Mutating a nanobody against a predicted Vibrio hydrolase

The target is a predicted hydrolase from Vibrio: MVKRPANFHGGTMHKAILFDWGDTLMIDDKTQQGKMRYWDKIQLVNGASETLRKLSSVYPLYVATGAGDSTIKDIHAAFARAEIDVFIKGYFNRQNIPFLKGSSDFYLAISSALGVKPQELCMIGDSLEKDIIPAKQAGLSAIWLNHHRHTPPPQIVAITQLQALENLLL

The starting nanobody, numbered sequentially and not by an antibody scheme, is: EVQLVESGGGLVQPGGSLTLSCAASGFTISNHMMAWYRQAPGKKRELVAYILRDGSTKYMKSVKGRFTISRDNAKNSVYLQMNSLRAEDTAVYYCAALSFAYAGNYWGQGTLVTVSS

This is the structural model for those sequences.
């Protein structure tokens, strides 16, 4: 399964954990239209609720998303419908971080907003291009949620299920 | 009570300069990213410039090189120096303290800048 790289720092070295939204915590159902808070059915990615509960007892948890149509209030409402809002300390999107999520500047601005060093943050997401590579370029730790079990690129920490985060971060 | 109060708006000719000020009370700006937004009649509010806690800045393309955002944490204030003003800069300018909490950003009530011959 997942091996801890020699240069990965977990446990108490991180001061906060960032999660992507779509296909990381909640299923991005392409058959639904409009804002997720108004969807007929909201579904969690397998293991999301339990993983958030366990990690939130040790770390402040935040959402970092590129979603353009949803305000912070909309995102919070979607999380509340899924009963996982209680684990989230705050939400970052274009409303409060004026950079594109696929840029390292997005993650540096979050580091500044939280008052922590980039090395003290860990980004968790399913997109190499938008979540993992830009976060690593900014100096964050990053863990790729590799749903489809593709071969990870060199130097990329990958998991196939959210529950594996317990082994890496606790 | 949290307040952001903008001042320094007014009527100015094209090519002129204006300095906007934003005084904060009820909280310390040193812990926030601060920004200026503007809203022209009939348009959406848009970001003009922002300044991070460490003093790093970013600007929208149409104002880069003409506008300068700065902060003075000791005076709990943020400024926007606007040079080489153009008619399209006419708008109500809002100071904001950006927040990632559910309650949202803090906003001032705005100050009007009119650029007209």
């Amino acid at each position: 399964m997942v091996k801890r790289p020699a240069n990965f720092h977990g446990g108490t070295m991180h001061k906060a954990i960032l999660f992507d939204w779509g296909d990381t915590l909640m299923i991005d159902d392409k058959t639904q239209q409009g804002k997720m808070r108004y969807w007929d059915k909201i579904q969690l990615v397998n293991g999301a609720s339990e993983t958030l509960r366990k990690l939130s007892s040790v770390y402040p948890l935040y959402v970092a998303t590129g979603a353009g149509d949803s305000t912070i209030k909309d995102i919070h409402a979607a999380f509340a419908r899924a009963e996982i809002d209680v684990f989230i300390k705050g939400y970052f999107n274009r409303q409060n971080i004026p950079f594109l999520k696929g840029s390292s500047d997005f993650y540096l601005a979050i580091s500044s907003a939280l008052g922590v060093k980039p090395q003290e943050l860990c980004m968790i997401g399913d997109s190499l291009e938008k979540d993992i590579i830009p976060a690593k370029q900014a100096g964050l730790s990053a863990i790729w949620l590799n749903h489809h079990r593709h071969t990870p690129p060199p130097q990329i920490v990958a998991i196939t299920q959210l529950q594996a985060l317990e082994n890496l971060l606790l | 009570e949290v307040q952001l109060v903008e001042s320094g708006g007014g009527l100015v000719q094209p090519g002129g300069s204006l300095t906007l000020s934003c005084a904060a009370s009820g909280f310390t700006i040193s812990n926030h990213m601060m920004a200026w937004y503007r809203q022209a009649p009939g348009k959406k509010r848009e970001l003009v410039a922002y300044i991070l806690r460490d003093g790093s800045t970013k600007y929208m393309k149409s104002v880069k090189g003409r506008f300068t955002i700065s902060r003075d944490n000791a005076k709990n204030s943020v400024y926007l120096q606007m040079n080489s003003l153009r008619a399209e800069d006419t708008a109500v300018y809002y100071c904001a303290a950006l927040s990632f909490a559910y309650a949202g950003n803090y906003w001032g009530q705005g100050t009007l800048v009119t650029v007209s011959s």

Every structure and binding outcome here comes from prediction, and none has been measured.

1. We begin with Leu98Ile, Phe100His and Tyr102Asn in the nanobody's CDR3 loop, and the variant ranks worse than its parent, the starting design. In the parent, Leu98 rests on target Asn96, and Tyr102 on target Lys73 and His76. Phe100 lies among the target's Tyr62, Phe92, Ala113 and Leu114, hydrogen bonding to target Tyr91 backbone to backbone. The variant cannot be placed reliably, so we have no new contacts to compare and no way to divide the blame.

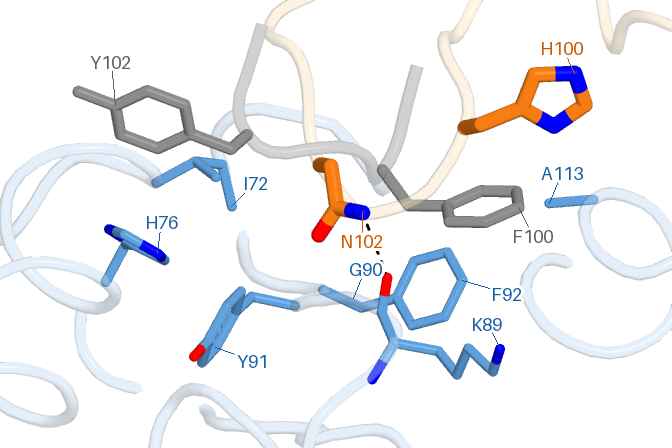
Phe100His and Tyr102Asn near target His76, Tyr91 and Phe92, with old side chains gray, new ones orange and target residues blue. Only one of the repeated predictions is pictured each time, with dashes for its possible hydrogen bonds; the description keeps to bonds found in a majority of the models.

2. Phe100Pro alone, again in the starting design, is expected to give a weaker binder. Proline removes the aromatic ring that met target Tyr62 and Phe92, and it restricts the loop's backbone. Either could matter, but the prediction offers no dependable bound arrangement to tell us.

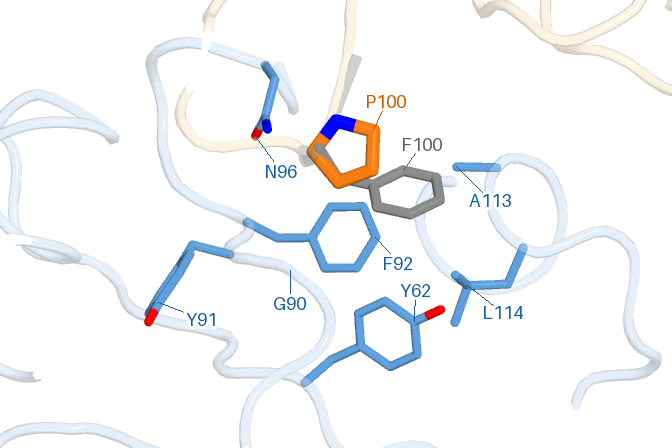
Phe100Pro beside target Tyr62, Tyr91, Phe92 and Leu114.

3. Further along CDR3, Tyr102Pro ranks better and becomes the parent. The tyrosine touched Lys73 and His76 on a target helix, while proline keeps only His76. Added contact therefore does not explain the gain; perhaps proline holds the loop in a useful shape.

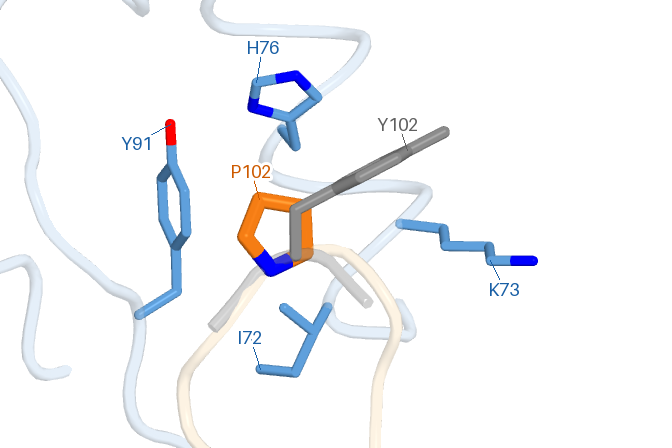
Tyr102Pro next to target Lys73 and His76.

4. Phe100Pro, now made alongside Pro102, is predicted to stabilize the complex and is carried forward. The smaller ring gives up target Tyr62, Ala113 and Leu114 and sits against Gly90 and Phe92 on a target strand, keeping the backbone bond to Tyr91. The same mutation hurt in variant 2, so its effect depends on binder position 102, plausibly because the prolines shape the loop together.

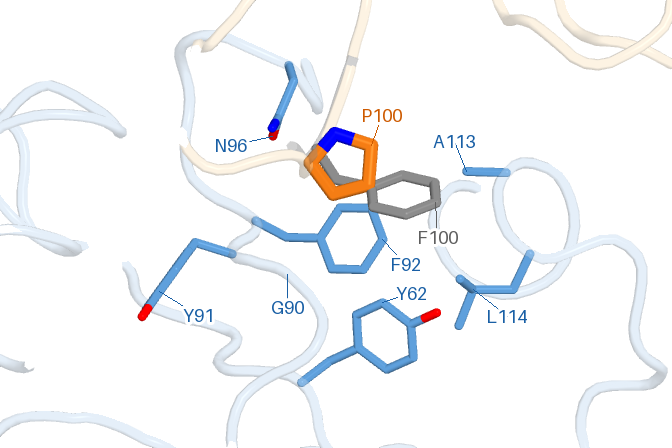
Phe100Pro against target Gly90, Tyr91 and Phe92.

5. With Leu98Val in CDR3, the design ranks far worse, so leucine stays. Both side chains touch target Asn96, but contacts shift elsewhere. Binder Met33 leaves target Ile97, and binder Arg53 loses its packing and hydrogen bond with target Ala113. New contacts from Arg53 to target Gly115 and from Pro100 to target Tyr62 evidently do not compensate. The shorter, beta-branched valine may change how the whole nanobody sits.

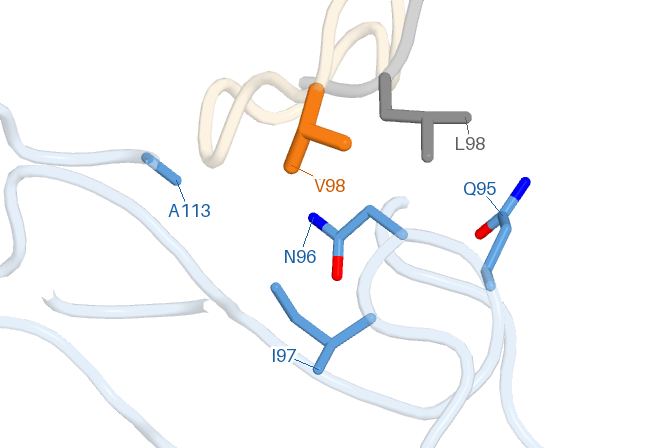
Leu98Val near target Asn96 and Ile97.

6. Together, the CDR3 mutations Pro100Val, Ala101Ile and Asn105Gln are predicted to destabilize the complex severely, and none is kept. In the parent, Pro100 lies on the target strand, Ala101 grazes target Ile72, and Asn105 hydrogen bonds to the backbone of target Gln95. Bulkier replacements might disturb this arrangement, but no trustworthy complex emerges to show it.

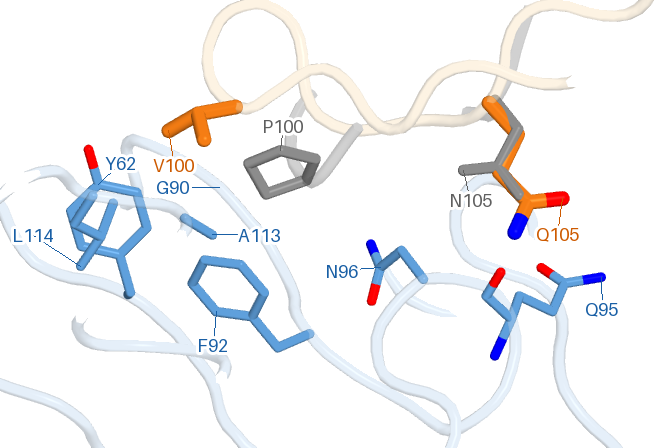
Pro100Val and Asn105Gln, with the variant overlaid on the parent's pose, near target Phe92, Gln95 and Asn96.

7. The variant combining Met33Asn in CDR1 with Leu52Phe and Thr57Ala in CDR2 is expected to be a much stronger binder, and it becomes the parent. Met33 lay against target Ile97 and Ala113. Asn33 instead hydrogen bonds to target Ser112 and the backbone of Ala109, while nestling against Ser112 and Ala113 on that helix. Leu52 only brushed target Ser112, whereas Phe52 covers the target's Phe99, Leu108, Ala109 and Ser112. Binder position 57 makes no lasting contact before or after. Nearby, binder Tyr50 gains a hydrogen bond to the backbone of target Asn96, and binder Arg53 settles onto target Ser112, bonding through its own backbone. A small amide seems to suit the helix's polar groups, and an aromatic ring the adjoining hydrophobic patch, but this variant cannot apportion the credit.

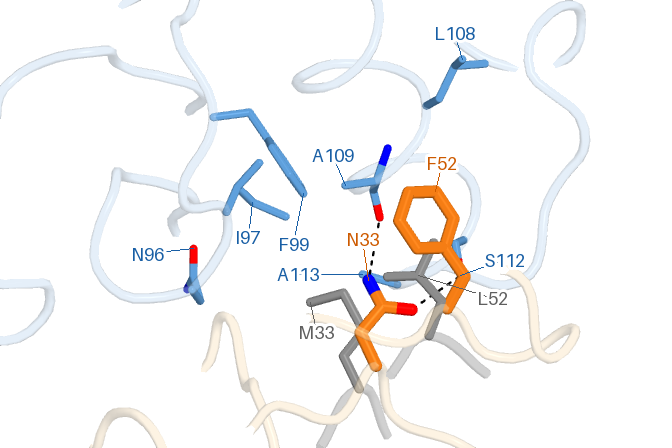
Met33Asn and Leu52Phe facing target Phe99, Leu108, Ala109, Ser112 and Ala113.

8. Pro100Tyr ranks about level with the parent, which keeps its proline. Tyrosine preserves the contacts with target Gly90 and Phe92 and the backbone bond to Tyr91, and also reaches target Tyr62 and Leu114. Binder Lys58 adds packing against target Asp105. More contact brings no clear benefit here, possibly because it is offset by the loss of proline's rigidity.

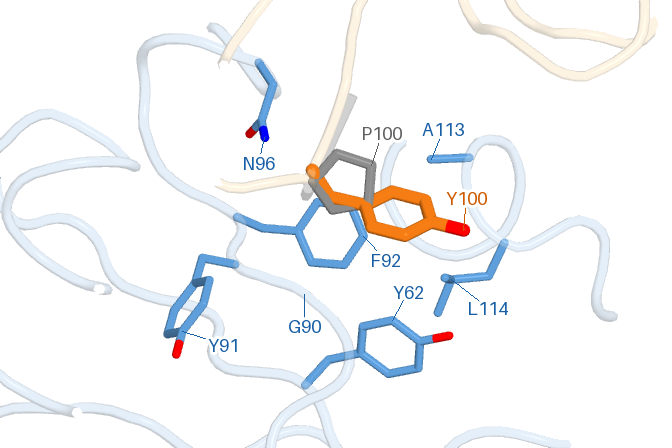
Pro100Tyr among target Tyr62, Gly90, Phe92 and Leu114.

9. Asn33Glu, Arg53Ile and Ser99Thr, one in each CDR, are expected to make a far weaker binder and are dropped. Glu33 still bonds to target Ser112, but not to the backbone of Ala109. Ile53 touches target Ala113 but lacks the hydrogen bonds that Arg53 made to Ser112 and Ala113. Thr99 keeps serine's backbone bond to target Asn96. Binder Tyr50 also loses its bond to target Asn96, and Phe52 leaves target Leu108. The thinner hydrogen-bond network is a likely cause, though no single mutation is isolated.

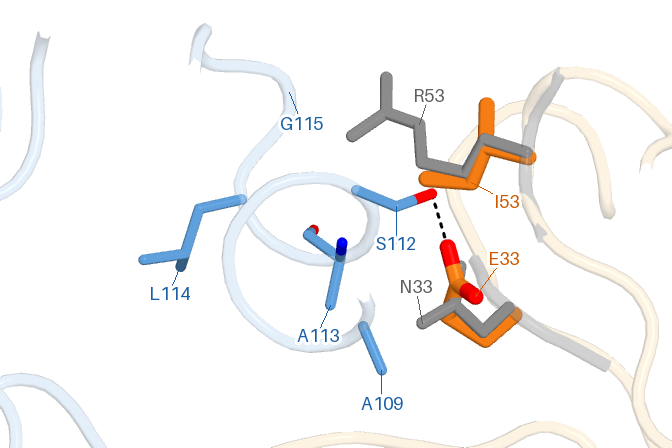
Asn33Glu and Arg53Ile beside target Ala109, Ser112 and Ala113.

10. Next come Phe52His, Ala101Ile and Asn105Leu, which rank far worse and leave the parent unchanged. Histidine is more polar than the ring that covered target Phe99 and Leu108. Isoleucine adds bulk where alanine skimmed target Ile72, and leucine's side chain cannot make asparagine's hydrogen bond to target Gln95. These remain chemical guesses, because the variant's position on the target is uncertain.

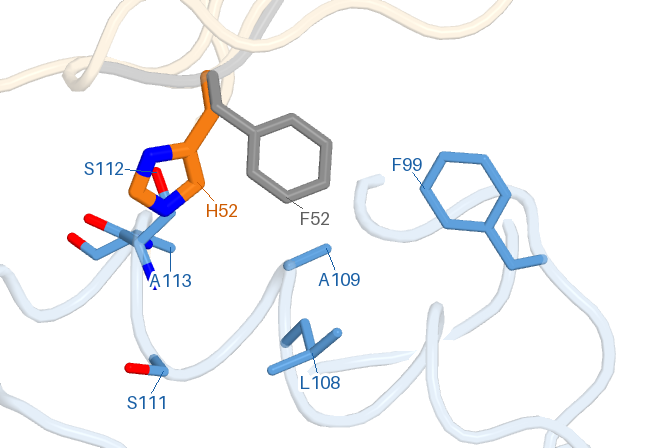
Phe52His, with the variant overlaid on the parent's pose, near target Phe99, Leu108 and Ser112.

11. His32Tyr in CDR1, with Ser99Thr and Pro100Tyr in CDR3, leaves predicted stability essentially unchanged, and the parent stands. Neither residue at binder position 32 engages the target consistently. Thr99 retains the backbone bond to target Asn96, while Tyr100 and Lys58 add the same contacts as in variant 8. Threonine's apparent harmlessness here suggests that the trouble in variant 9 lay with its other mutations.

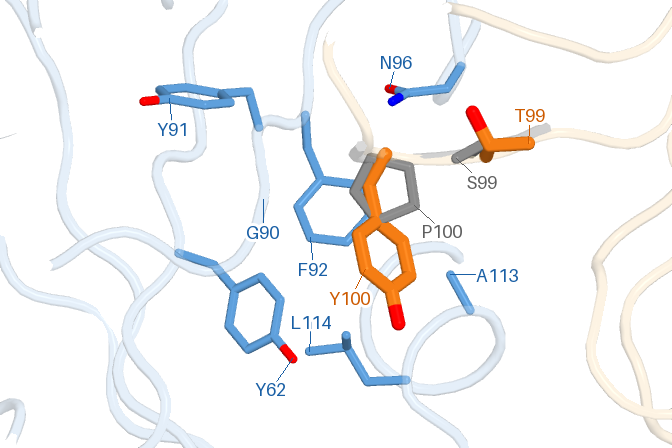
Pro100Tyr and Ser99Thr near target Tyr62, Phe92 and Asn96.

12. In CDR2, Lys58Trp is predicted to destabilize the complex and is not kept. Tryptophan lies against target Phe99 as lysine did, but it cannot form the salt bridge to target Asp105. The positive charge therefore appears more useful here than a large aromatic surface.

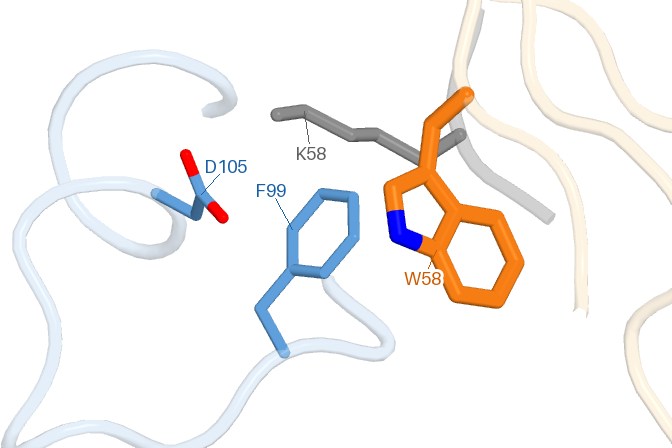
Lys58Trp beside target Phe99 and Asp105.

13. From Asn31Leu, Asn33Leu and Pro100Gln we expect a much weaker binder, so the parent remains. Leu31 in CDR1, like the asparagine before it, hardly reaches target Ala113, and Gln100 keeps proline's contacts with the target strand. Leu33 touches target Ala109, Ser112 and Ala113, but without asparagine's hydrogen bonds. Binder Tyr50 also loses its bond to target Asn96, and Phe52 comes off target Phe99. Suspicion falls on position 33, although the other mutations may contribute.

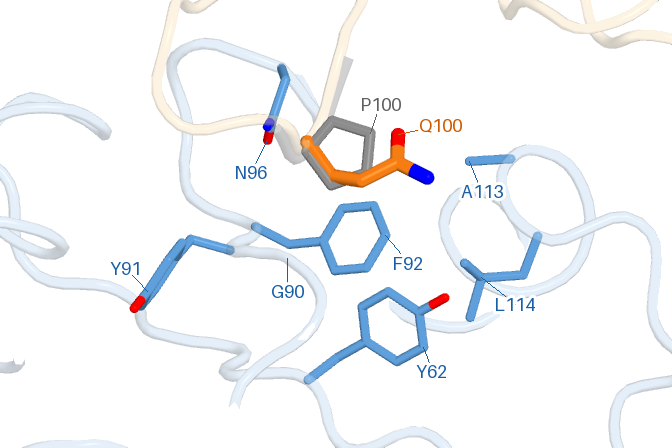
Pro100Gln against target Gly90, Tyr91 and Phe92.

14. Asn33Ile by itself ranks far worse, and asparagine stays. Isoleucine touches only target Ala113, forfeiting the hydrogen bonds to Ala109 and Ser112. The losses spread into CDR2: Tyr50's bond to target Asn96, Phe52's contact with target Leu108 and Lys58's salt bridge to target Asp105 all disappear. This variant isolates position 33 and suggests that its polar contacts help seat the neighboring loop.

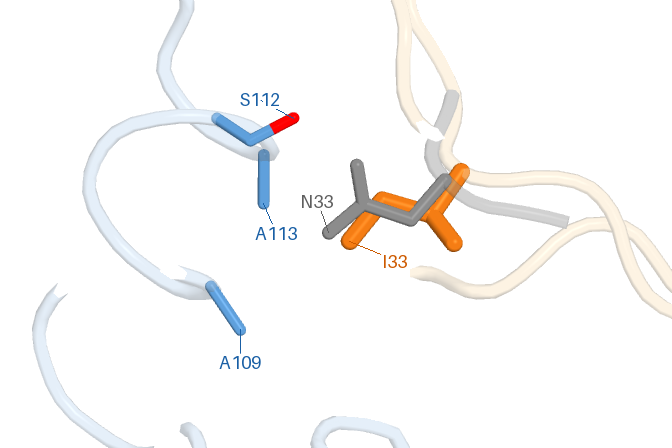
Asn33Ile facing target Ala109, Ser112 and Ala113.

15. Tyr50Gly in CDR2 is predicted to destabilize the complex greatly and is discarded. Tyrosine rested on Pro98 and Phe99 in a target loop and hydrogen bonded to the backbone of target Asn96. Glycine, with no side chain, makes no persistent contact, and binder Phe52 loses target Leu108 as well. The tyrosine probably both grips the loop and supports its aromatic neighbor.

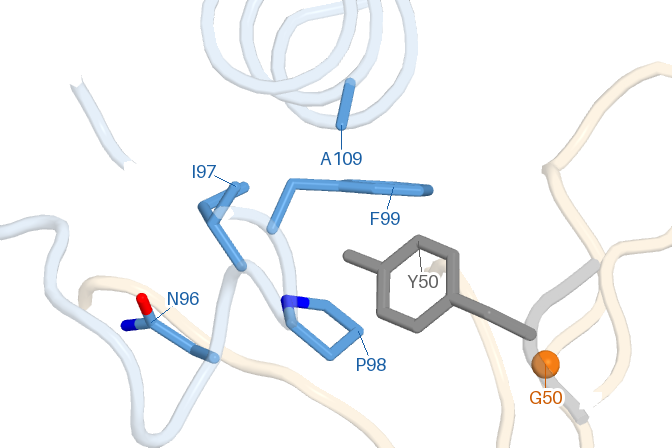
Tyr50Gly near target Asn96, Pro98 and Phe99.

The best design overall is variant 7, carrying Met33Asn, Leu52Phe, Thr57Ala, Phe100Pro and Tyr102Pro. It ranks far better than the start, and its interface is predicted with confidence.

Its sequence is: EVQLVESGGGLVQPGGSLTLSCAASGFTISNHNMAWYRQAPGKKRELVAYIFRDGSAKYMKSVKGRFTISRDNAKNSVYLQMNSLRAEDTAVYYCAALSPAPAGNYWGQGTLVTVSS

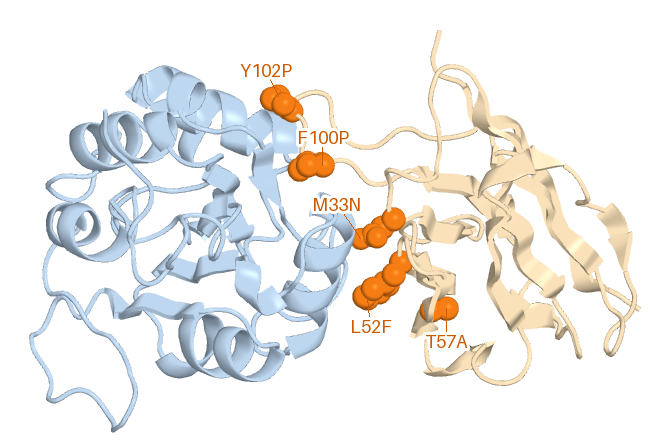
The whole final complex, with the target pale blue, the binder pale orange and side chains that differ from the start as orange spheres.

So what does this target want from a binder? Against its helix from Asp105 to Ala113, the predictions favor a small, neutral hydrogen-bonding side chain at binder position 33, namely asparagine, and a positive charge at 58. The favored design also has a hydrophobic aromatic ring at 52 and arginine at 53, though neither was changed alone. Along the target loop from Gln95 to Phe99, the predictions favor tyrosine at binder position 50 and leucine at 98, accompanied by packing from framework Leu47 and hydrogen bonds from Ser99 and Asn105.

Near target His76, the predictions favor proline at binder position 102. With that in place, proline or tyrosine serves about equally at 100, each keeping the backbone bond to target Tyr91. They disfavor proline at 100 while 102 is still tyrosine, isoleucine and probably leucine or glutamate at 33, shortening Leu98 to valine, removing the ring of Tyr50, and trading the charge of Lys58 for bulk.